Designing a minibinder for a CinA family protein

The target is a CinA family protein from the bacterium Corynebacterium variabile, and the stretch used here may be only one domain of it. The binder is a minibinder of 67 residues. Every structure and every outcome below is a computed estimate, and only experiments could show whether any of these designs really binds.

Target sequence: VGGGAGEFGLVSRRRRELPDPVKQDLLGVAPGPVISREAVTAMVEGVCRLTGAEPAVAVSGSAGPHEQEGQPAGTVWIAVSVDHRVRSEKKHCDGEPEEVLVATEKRALEFLVEEMEREARQ

Starting binder sequence: VAIVINDFFPGSPEGFERARERPDALAEDPDVDRVAGVFEEDEEGNPRHAIYVVEASREGVRRLLRE

This is the structural model for those sequences.
């Protein structure tokens, strides 16, 4: 059975960067650094187009242990889109890569919920 | 609601393996509608990069945060 709502397609390639056309075609991310406010903003906007869903949140970061794009391990950008307004933040997550993943997901969900609730009160 | 995770794991096979496990767990969650992703490995098969999208209801997101 192909599974329910969450079919997962895997692409396993021998060593390479994720191809730029995939990011550009799927999410509309401009060429350049992807751990950045600009890229994560493009990602959140892109997923809204791709899925037709709003609100949305996007995260772009490096869990480490090594740096990526000159950014220290644990550097994460998060962007949320609620009611077609985008807000973003940069966060540093301490710890091992696994801890960074957990903290990143939690903060992304927190940020999204905060923004959804702010809009609901207005 | 759509959630995009784009994370790099240079030199951390354990971190990447947890990143692979999370989409599978979410795909089985009744509050999650859809999960799709791409995972990239280096030439030796060491994981480096995960990008995946999760779709869920607003209430599903609130429940996931509480967990």
């Amino acid at each position: 059975v192909g599974g329910g709502a969450g079919e997962f397609g895997l692409v396993s390639r021998r060593r390479r960067e994720l191809p730029d056309p995939v990011k550009q075609d799927l999410l509309g991310v401009a060429p350049g650094p992807v751990i950045s406010r600009e890229a994560v903003t493009a990602m959140v906007e892109g997923v809204c187009r791709l899925t037709g869903a709003e609100p949305a949140v996007a995260v772009s970061g490096s869990a480490g242990p090594h740096e990526q794009e000159g950014q220290p391990a644990g550097t994460v950008w998060i962007a949320v889109s609620v009611d077609h307004r985008v807000r973003s933040e940069k966060k540093h997550c301490d710890g091992e890569p696994e801890e960074v993943l957990v903290a990143t997901e939690k903060r992304a969900l927190e940020f999204l919920v905060e923004e959804m609730e702010r809009e609901a009160r207005q | 609601v759509a959630i995009v995770i784009n994370d790099f794991f240079p030199g951390s096979p354990e971190g990447f393996e947890r990143a692979r496990e999370r989409p599978d767990a979410l795909a089985e969650d009744p509050d999650v509608d859809r999960v799709a992703g791409v995972f990239e490995e280096d030439e030796e098969g060491n994981p480096r990069h995960a990008i995946y999208v999760v779709e869920a209801s607003r209430e599903g997101v609130r429940r996931l945060l509480r967990e």

The site on the target combines three kinds of surface. At its center is an exposed strand, A56 to S62, whose backbone is free to pair with a partner. Beside it lie helices that offer greasy side chains (V47, L101, L109, L112, M116) along with acidic ones (E98, E105, E117, E119). Around the edge run loops, including one near D20 and another from A63 to Q68.

The starting binder lays its first strand, V1 to F8, along the target strand. F9 and P10 follow in a loop. Helix 1 reaches the target's acidic residues with R18 and R22, helix 2 rests on the target's last helix, and strands 2 and 3 face the loops near L18 and D20. Each candidate below edits the best design so far, called the parent.

1. The first candidate carries V35K + E41F + D42I, all on the binder's strand 2. Predicted affinity decreases sharply, and the parent stays. In the parent, V35 and E41 only graze the target, near F8 and the arginines R13, R14 and R16, while D42 has no steady contact. The edited binder gives no reliable modelled pose, so there are no new contacts to read. One possible reason is that F41 and I42 put two greasy side chains on a strand that had little to bury them against.

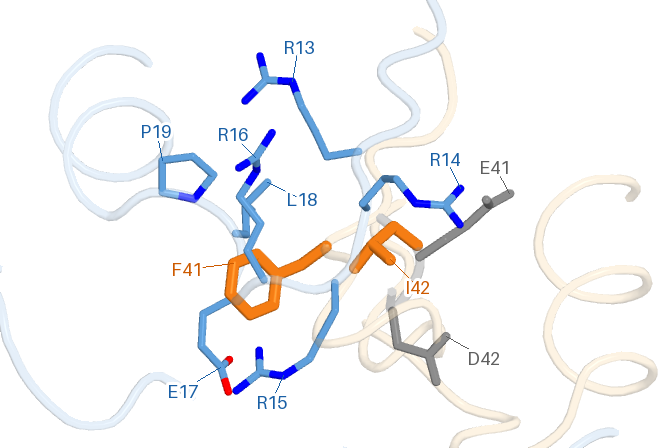
E41F and D42I on binder strand 2, laid onto the earlier design's pose, with the old side chains gray, the new ones orange and target residues including R13, R14, R16 and L18 blue. The close-ups each come from a single predicted structure, whose polar contacts are dashed; only those that persist from model to model count as bonds in the text.

2. Next comes A36E + H49R, on neighboring strands 2 and 3. The result is a predicted gain in affinity, and this design becomes the parent. A36 lightly touches the target's F8, and E36 lightly touches L10 instead. The larger change is at position 49, where histidine has no steady contact but R49 forms a salt bridge with D20 and a hydrogen bond with Q24. Opposite charges probably help here, though the pose also shifts, P10 gains backbone pairing with H66, and the two edits are not separated.

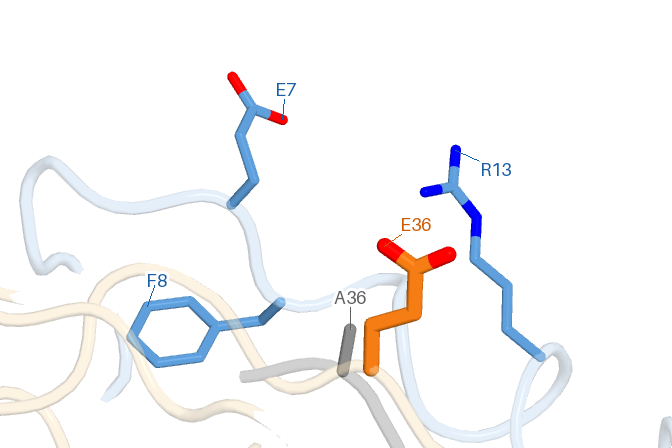
A36E on binder strand 2, with target residues E7, F8 and R13.

3. D7S + F9P changes the end of strand 1 and the loop after it. Predicted affinity decreases by a large margin, so the parent is unchanged. D7 packs against L101, and F9 packs against A63 and L101; neither S7 nor P9 keeps a steady contact. The strand suffers too, as N6 and F8 both lose backbone pairing with G61. Losing the large aromatic ring at position 9 is a likely contributor, but this candidate alone cannot separate it from D7S.

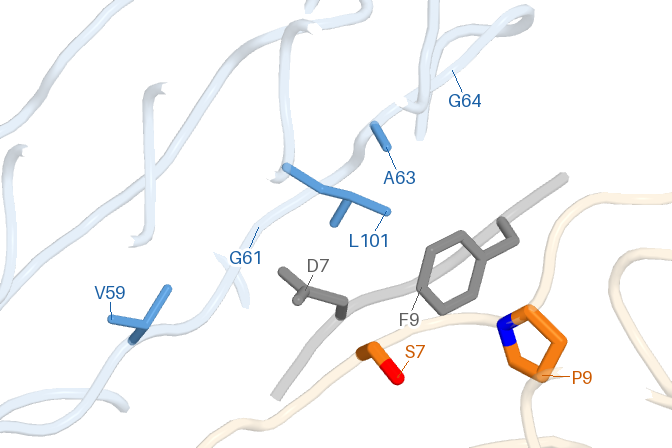
D7S and F9P near target residues G61, A63, G64 and L101.

4. A2Y + R62K pairs an edit near the start of strand 1 with one on helix 2. It brings a large predicted loss, and the parent holds. A2 sits on V47 while its backbone pairs with P55 and V57. Y2 keeps that pairing but packs on T51 and A53 instead, and K62 gains packing on V113. Elsewhere I5 loses V59, N6 loses its hydrogen bond to S60, and F8 loses V34. The bulk of tyrosine may be pushing the strand out of its best position.

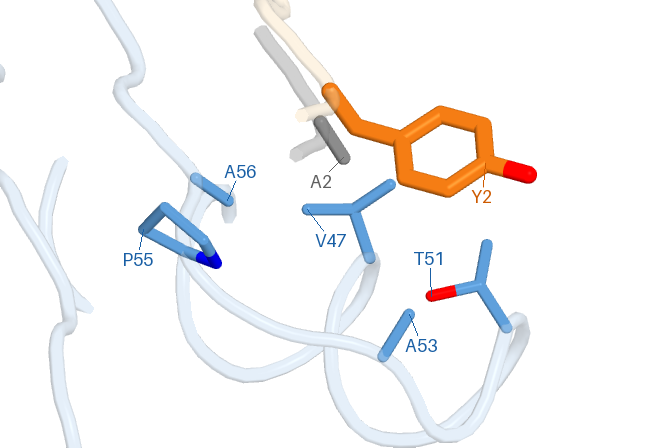
A2Y on binder strand 1, with target residues V47, T51, A53 and P55.

5. This candidate repeats D7S + F9P and adds E41Q on strand 2. Predicted affinity decreases again, and the parent remains. S7 now brushes G61, P9 has no steady contact, and position 41 has none before or after. R62 gains a salt bridge with E117, but F8 loses its packing on S62 and its backbone pairing with A63. The missing aromatic packing at position 9 again offers a plausible reason, still shared with the other edits.

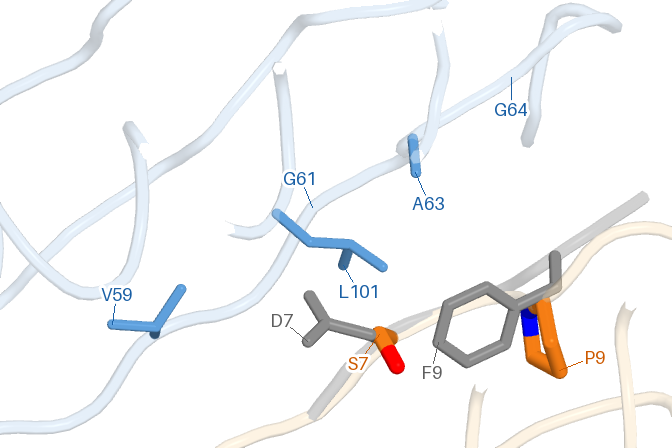
D7S and F9P, with target residues V59, G61, A63 and L101.

6. A2P + P10L removes one proline and introduces another. The outcome is a steep predicted drop, and the parent is kept. A2's backbone pairing with P55 and V57 disappears, as does its packing on V47. L10 also loses the backbone pairing with H66 that P10 had. New contacts, such as a hydrogen bond from Y52 to E105, do not make up for this. Proline has no backbone N-H to give to a hydrogen bond, which probably makes it a poor fit in a pairing strand.

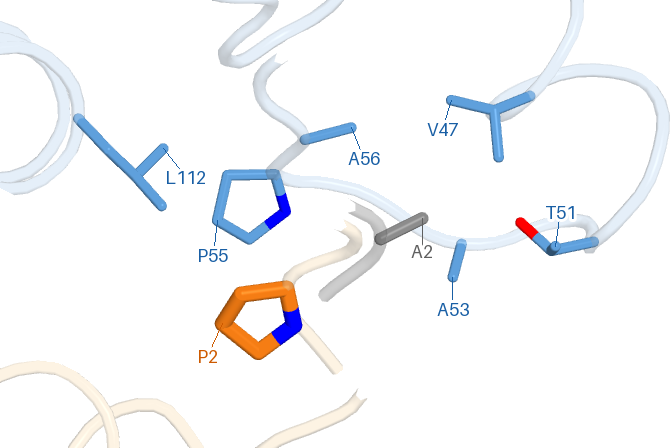
A2P on binder strand 1, with target residues V47, P55, A56 and L112.

7. R22L + E40V replaces a charged residue on helix 1 and another on strand 2. Predicted affinity decreases heavily, and the parent survives. R22 forms a salt bridge with E105, whereas L22 can only pack against it. E40 packs on D20 despite their like charges, and V40 has no steady contact. R62 gains a salt bridge with E117, while A2 loses V47 and F8 loses I35. Leucine cannot answer the charge on E105, which may explain part of the loss.

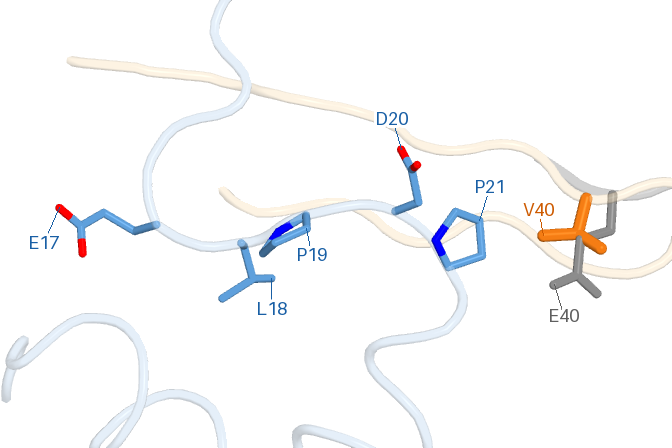
E40V on binder strand 2, with target residues L18, P19, D20 and P21.

8. N6I + V32N + E40H spreads its edits over strand 1, a loop and strand 2. A large predicted loss follows, and the parent stays in place. N6 is a busy residue in the parent: it packs on M43 and S60, hydrogen-bonds to S60, and pairs through its backbone with V59 and G61. V32 has no steady contact, and E40 sits by D20. With no trustworthy pose for the edited binder, the contacts cannot explain the result, although isoleucine could not replace asparagine's polar side chain.

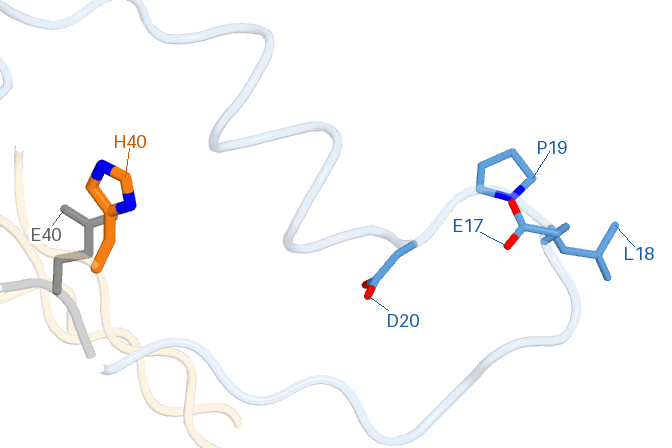
E40H on binder strand 2, with target residues E17, L18, P19 and D20.

9. D7S + P23V + E41Q brings back two edits seen earlier, now joined by one at position 23 of helix 1. Predicted affinity increases, and this design becomes the new parent. S7 lightly touches G61, A63 and L101, V23 has no steady contact, and Q41 grazes A5. As the pose shifts, V4 gains M43, while I51 and V53 gain V22. E40 moves away from D20, easing a clash of like charges. Candidate 5 differs only in having F9P instead of P23V, so the pair suggests that F9P hurts, P23V helps, or both.

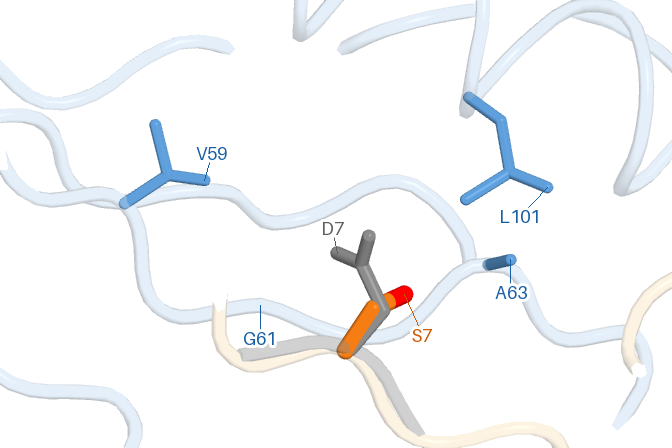
D7S on binder strand 1, with target residues V59, G61, A63 and L101.

10. V23L + R34D edits helix 1 and strand 2. There is a predicted loss, and the parent remains. L23 picks up packing on V11, which V23 lacks. R34 packs on R15 and L18, but D34 has no steady contact. Aspartate is much shorter than arginine, so lost reach is a reasonable explanation, though the pose moves as well.

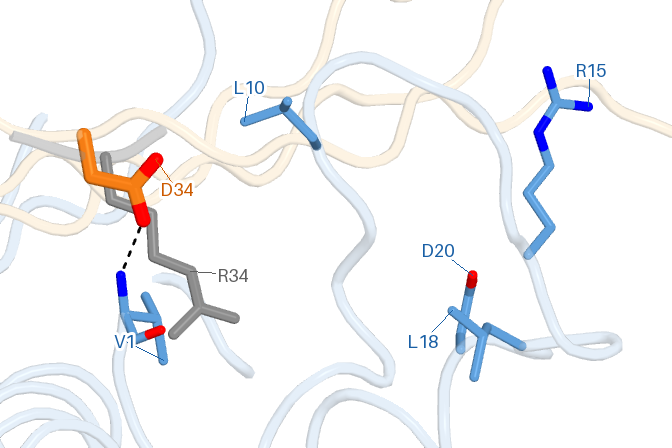
R34D on binder strand 2, with target residues L10, R15, L18 and D20.

11. I5V + R20A + E36Q is a gentler set, spread over strand 1, helix 1 and strand 2. Predicted affinity is practically unchanged, so the parent is retained. V5 touches V59 more lightly than I5 does, A20 brushes R13, and Q36 packs on L18 and V22, which E36 only grazes. A little packing lost at one place and gained at another may roughly cancel.

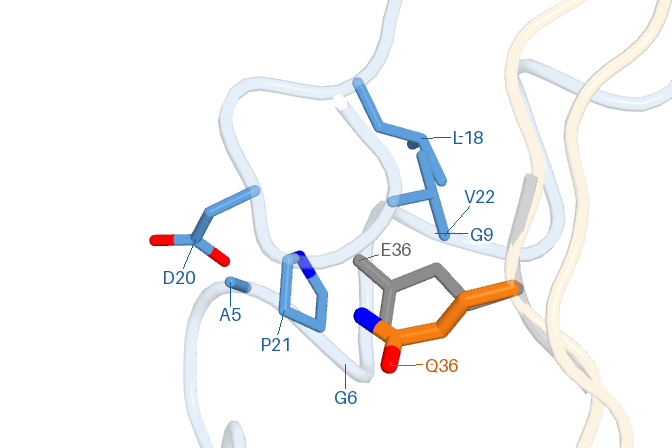
E36Q on binder strand 2, with target residues L18, D20, P21 and V22.

12. F9Y + P10L alters the loop after strand 1. Predicted affinity decreases markedly, and the parent stands. Y9 gains backbone pairing with G61 and A63 and packs on Q68, but it gives up F9's packing on A63 and L101. L10 loses P10's backbone pairing with H66 and its packing on G64 and H66. V4, I5 and F8 lose contacts too. Tyrosine's added hydroxyl may suit this greasy pocket less well than plain phenylalanine, though P10L could be equally to blame.

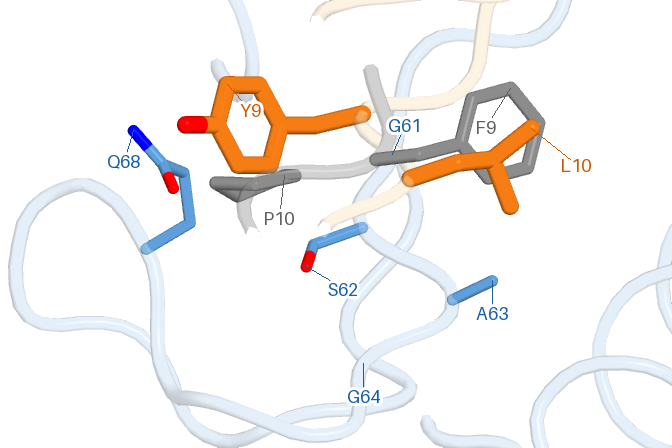
F9Y and P10L, with the old binder laid onto the new pose and target residues G61, A63, G64 and Q68.

13. E36D + V61W combines a small change on strand 2 with a large one on helix 2. It ends in a severe predicted loss, and the parent is kept. D36 makes only light contacts, as E36 does. W61 packs on L109 rather than L112. Farther away, A2 loses V47, F8 loses S62, and P10 loses its backbone pairing with H66. Tryptophan is far larger than valine and may wedge the helix away from its neighbors.

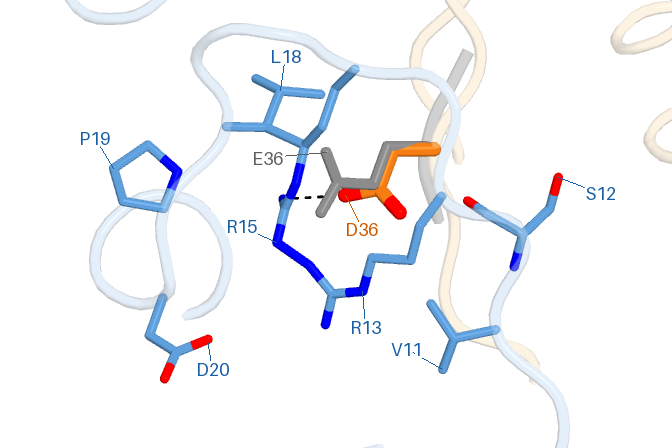
E36D on binder strand 2, with target residues V11, L18, P19 and D20.

14. V4L + R58M + L65N touches strand 1 and both ends of helix 2. Predicted affinity decreases, and the parent persists. L4 keeps all of V4's contacts. M58 still packs on M116 but loses P55 and the salt bridge with E119. N65 gains hydrogen bonds, one from its backbone to K106 and one from its side chain to the backbone of E110, but loses packing on V113. The loss of charge at position 58 is a likely factor, alongside a polar residue replacing a greasy one at 65.

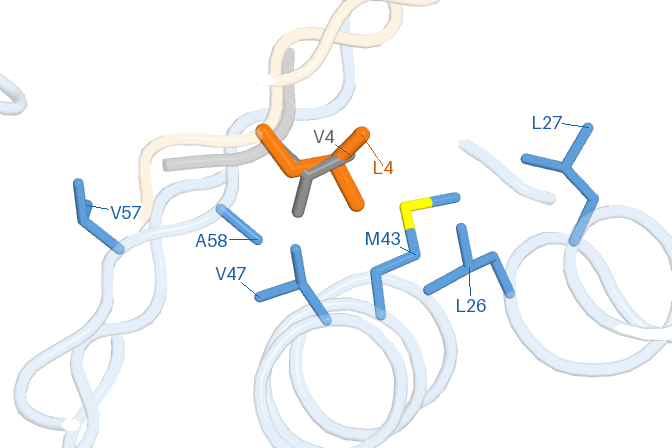
V4L on binder strand 1, with target residues M43, V47, V57 and A58.

15. G15L + R58K places a bulky residue on helix 1 and a close relative of arginine on helix 2. The prediction is a large loss, and the parent stays put. L15 gains packing on P97, E98 and L101, where G15 barely reaches. K58 keeps P55 and M116, but its salt bridge with E119 is gone. Meanwhile V4 loses M43, F9 loses A63, and S12 loses P97. Leucine's size may crowd this spot, so that new contacts come at the expense of older ones.

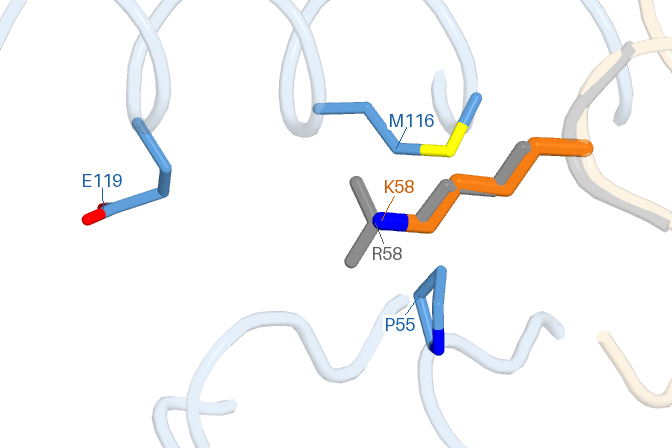
R58K on binder helix 2, with target residues P55, M116 and E119.

16. N6T + E40Q + E55I edits all three binder strands. Predicted affinity decreases greatly, and the parent is not replaced. T6 keeps the backbone pairing with V59 but loses the pairing with G61, the hydrogen bond to S60 and the packing on M43 and S60. Position 40 has no steady contact before or after, and I55 loses E55's packing on T51. Threonine seems a poor stand-in for asparagine here, though E55I may share the blame.

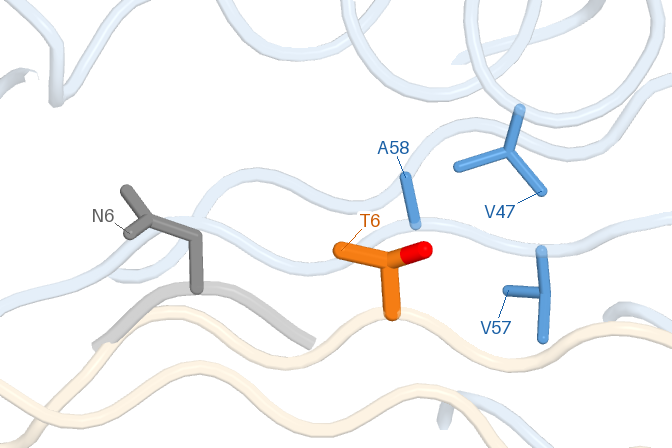
N6T on binder strand 1, with the old binder laid onto the new pose and target residues V47, V57 and A58.

The best design overall is candidate 9, which differs from the start by D7S, P23V, A36E, E41Q and H49R. Together these edits give a large predicted gain in affinity over the starting design, with a confident modelled interface.

Final binder sequence: VAIVINSFFPGSPEGFERARERVDALAEDPDVDRVEGVFEQDEEGNPRRAIYVVEASREGVRRLLRE

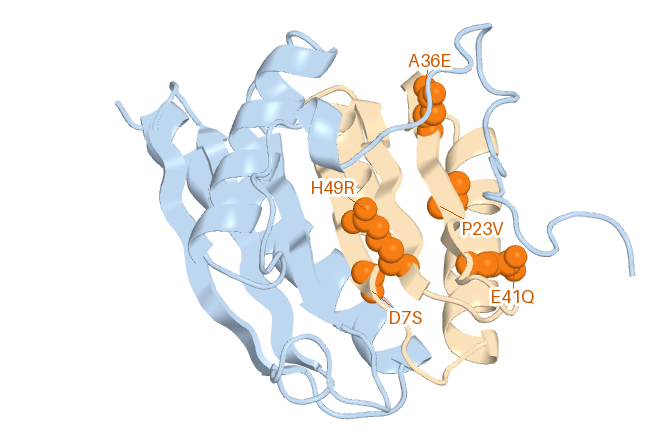
The whole final complex, with the target pale blue, the binder pale orange and the side chains that differ from the start shown as orange spheres.

What does this target want from a binder? The predictions favor a first strand that pairs cleanly with the target's A56 to S62 strand. Position 2 seems to call for a small residue that can pair through its backbone, since both tyrosine and proline there appear in losing candidates. Position 6 favors asparagine, whose polar contact with S60 neither isoleucine nor threonine is seen to preserve. Position 5 looks more forgiving, needing a modest greasy side chain.

Just beyond the strand, the predictions favor phenylalanine at 9, against A63 and L101, and proline at 10, beside H66. Every candidate that changes either one loses, though never with that edit alone.

On the helices, arginines suit the target's acidic residues: R22 meets E105 and R58 meets E119. Lysine at 58 keeps the packing but not the salt bridge. Valine at 61 and leucine at 65 supply greasy contact with the target's last helix, where neither tryptophan nor asparagine fares well in combination. Near the D20 loop, R49 is a promising polar anchor, holding Q24 in the final model, and R34 offers useful reach over R15 and L18.

The things to avoid are proline within the pairing strand, oversized side chains at tight positions, and the loss of arginines that face acids. New contacts alone are a poor guide, because several losing candidates gain some while the first strand loses its own. Since the edits were always tested in groups, these remain predicted preferences, and single edits would be the clearest way to test them.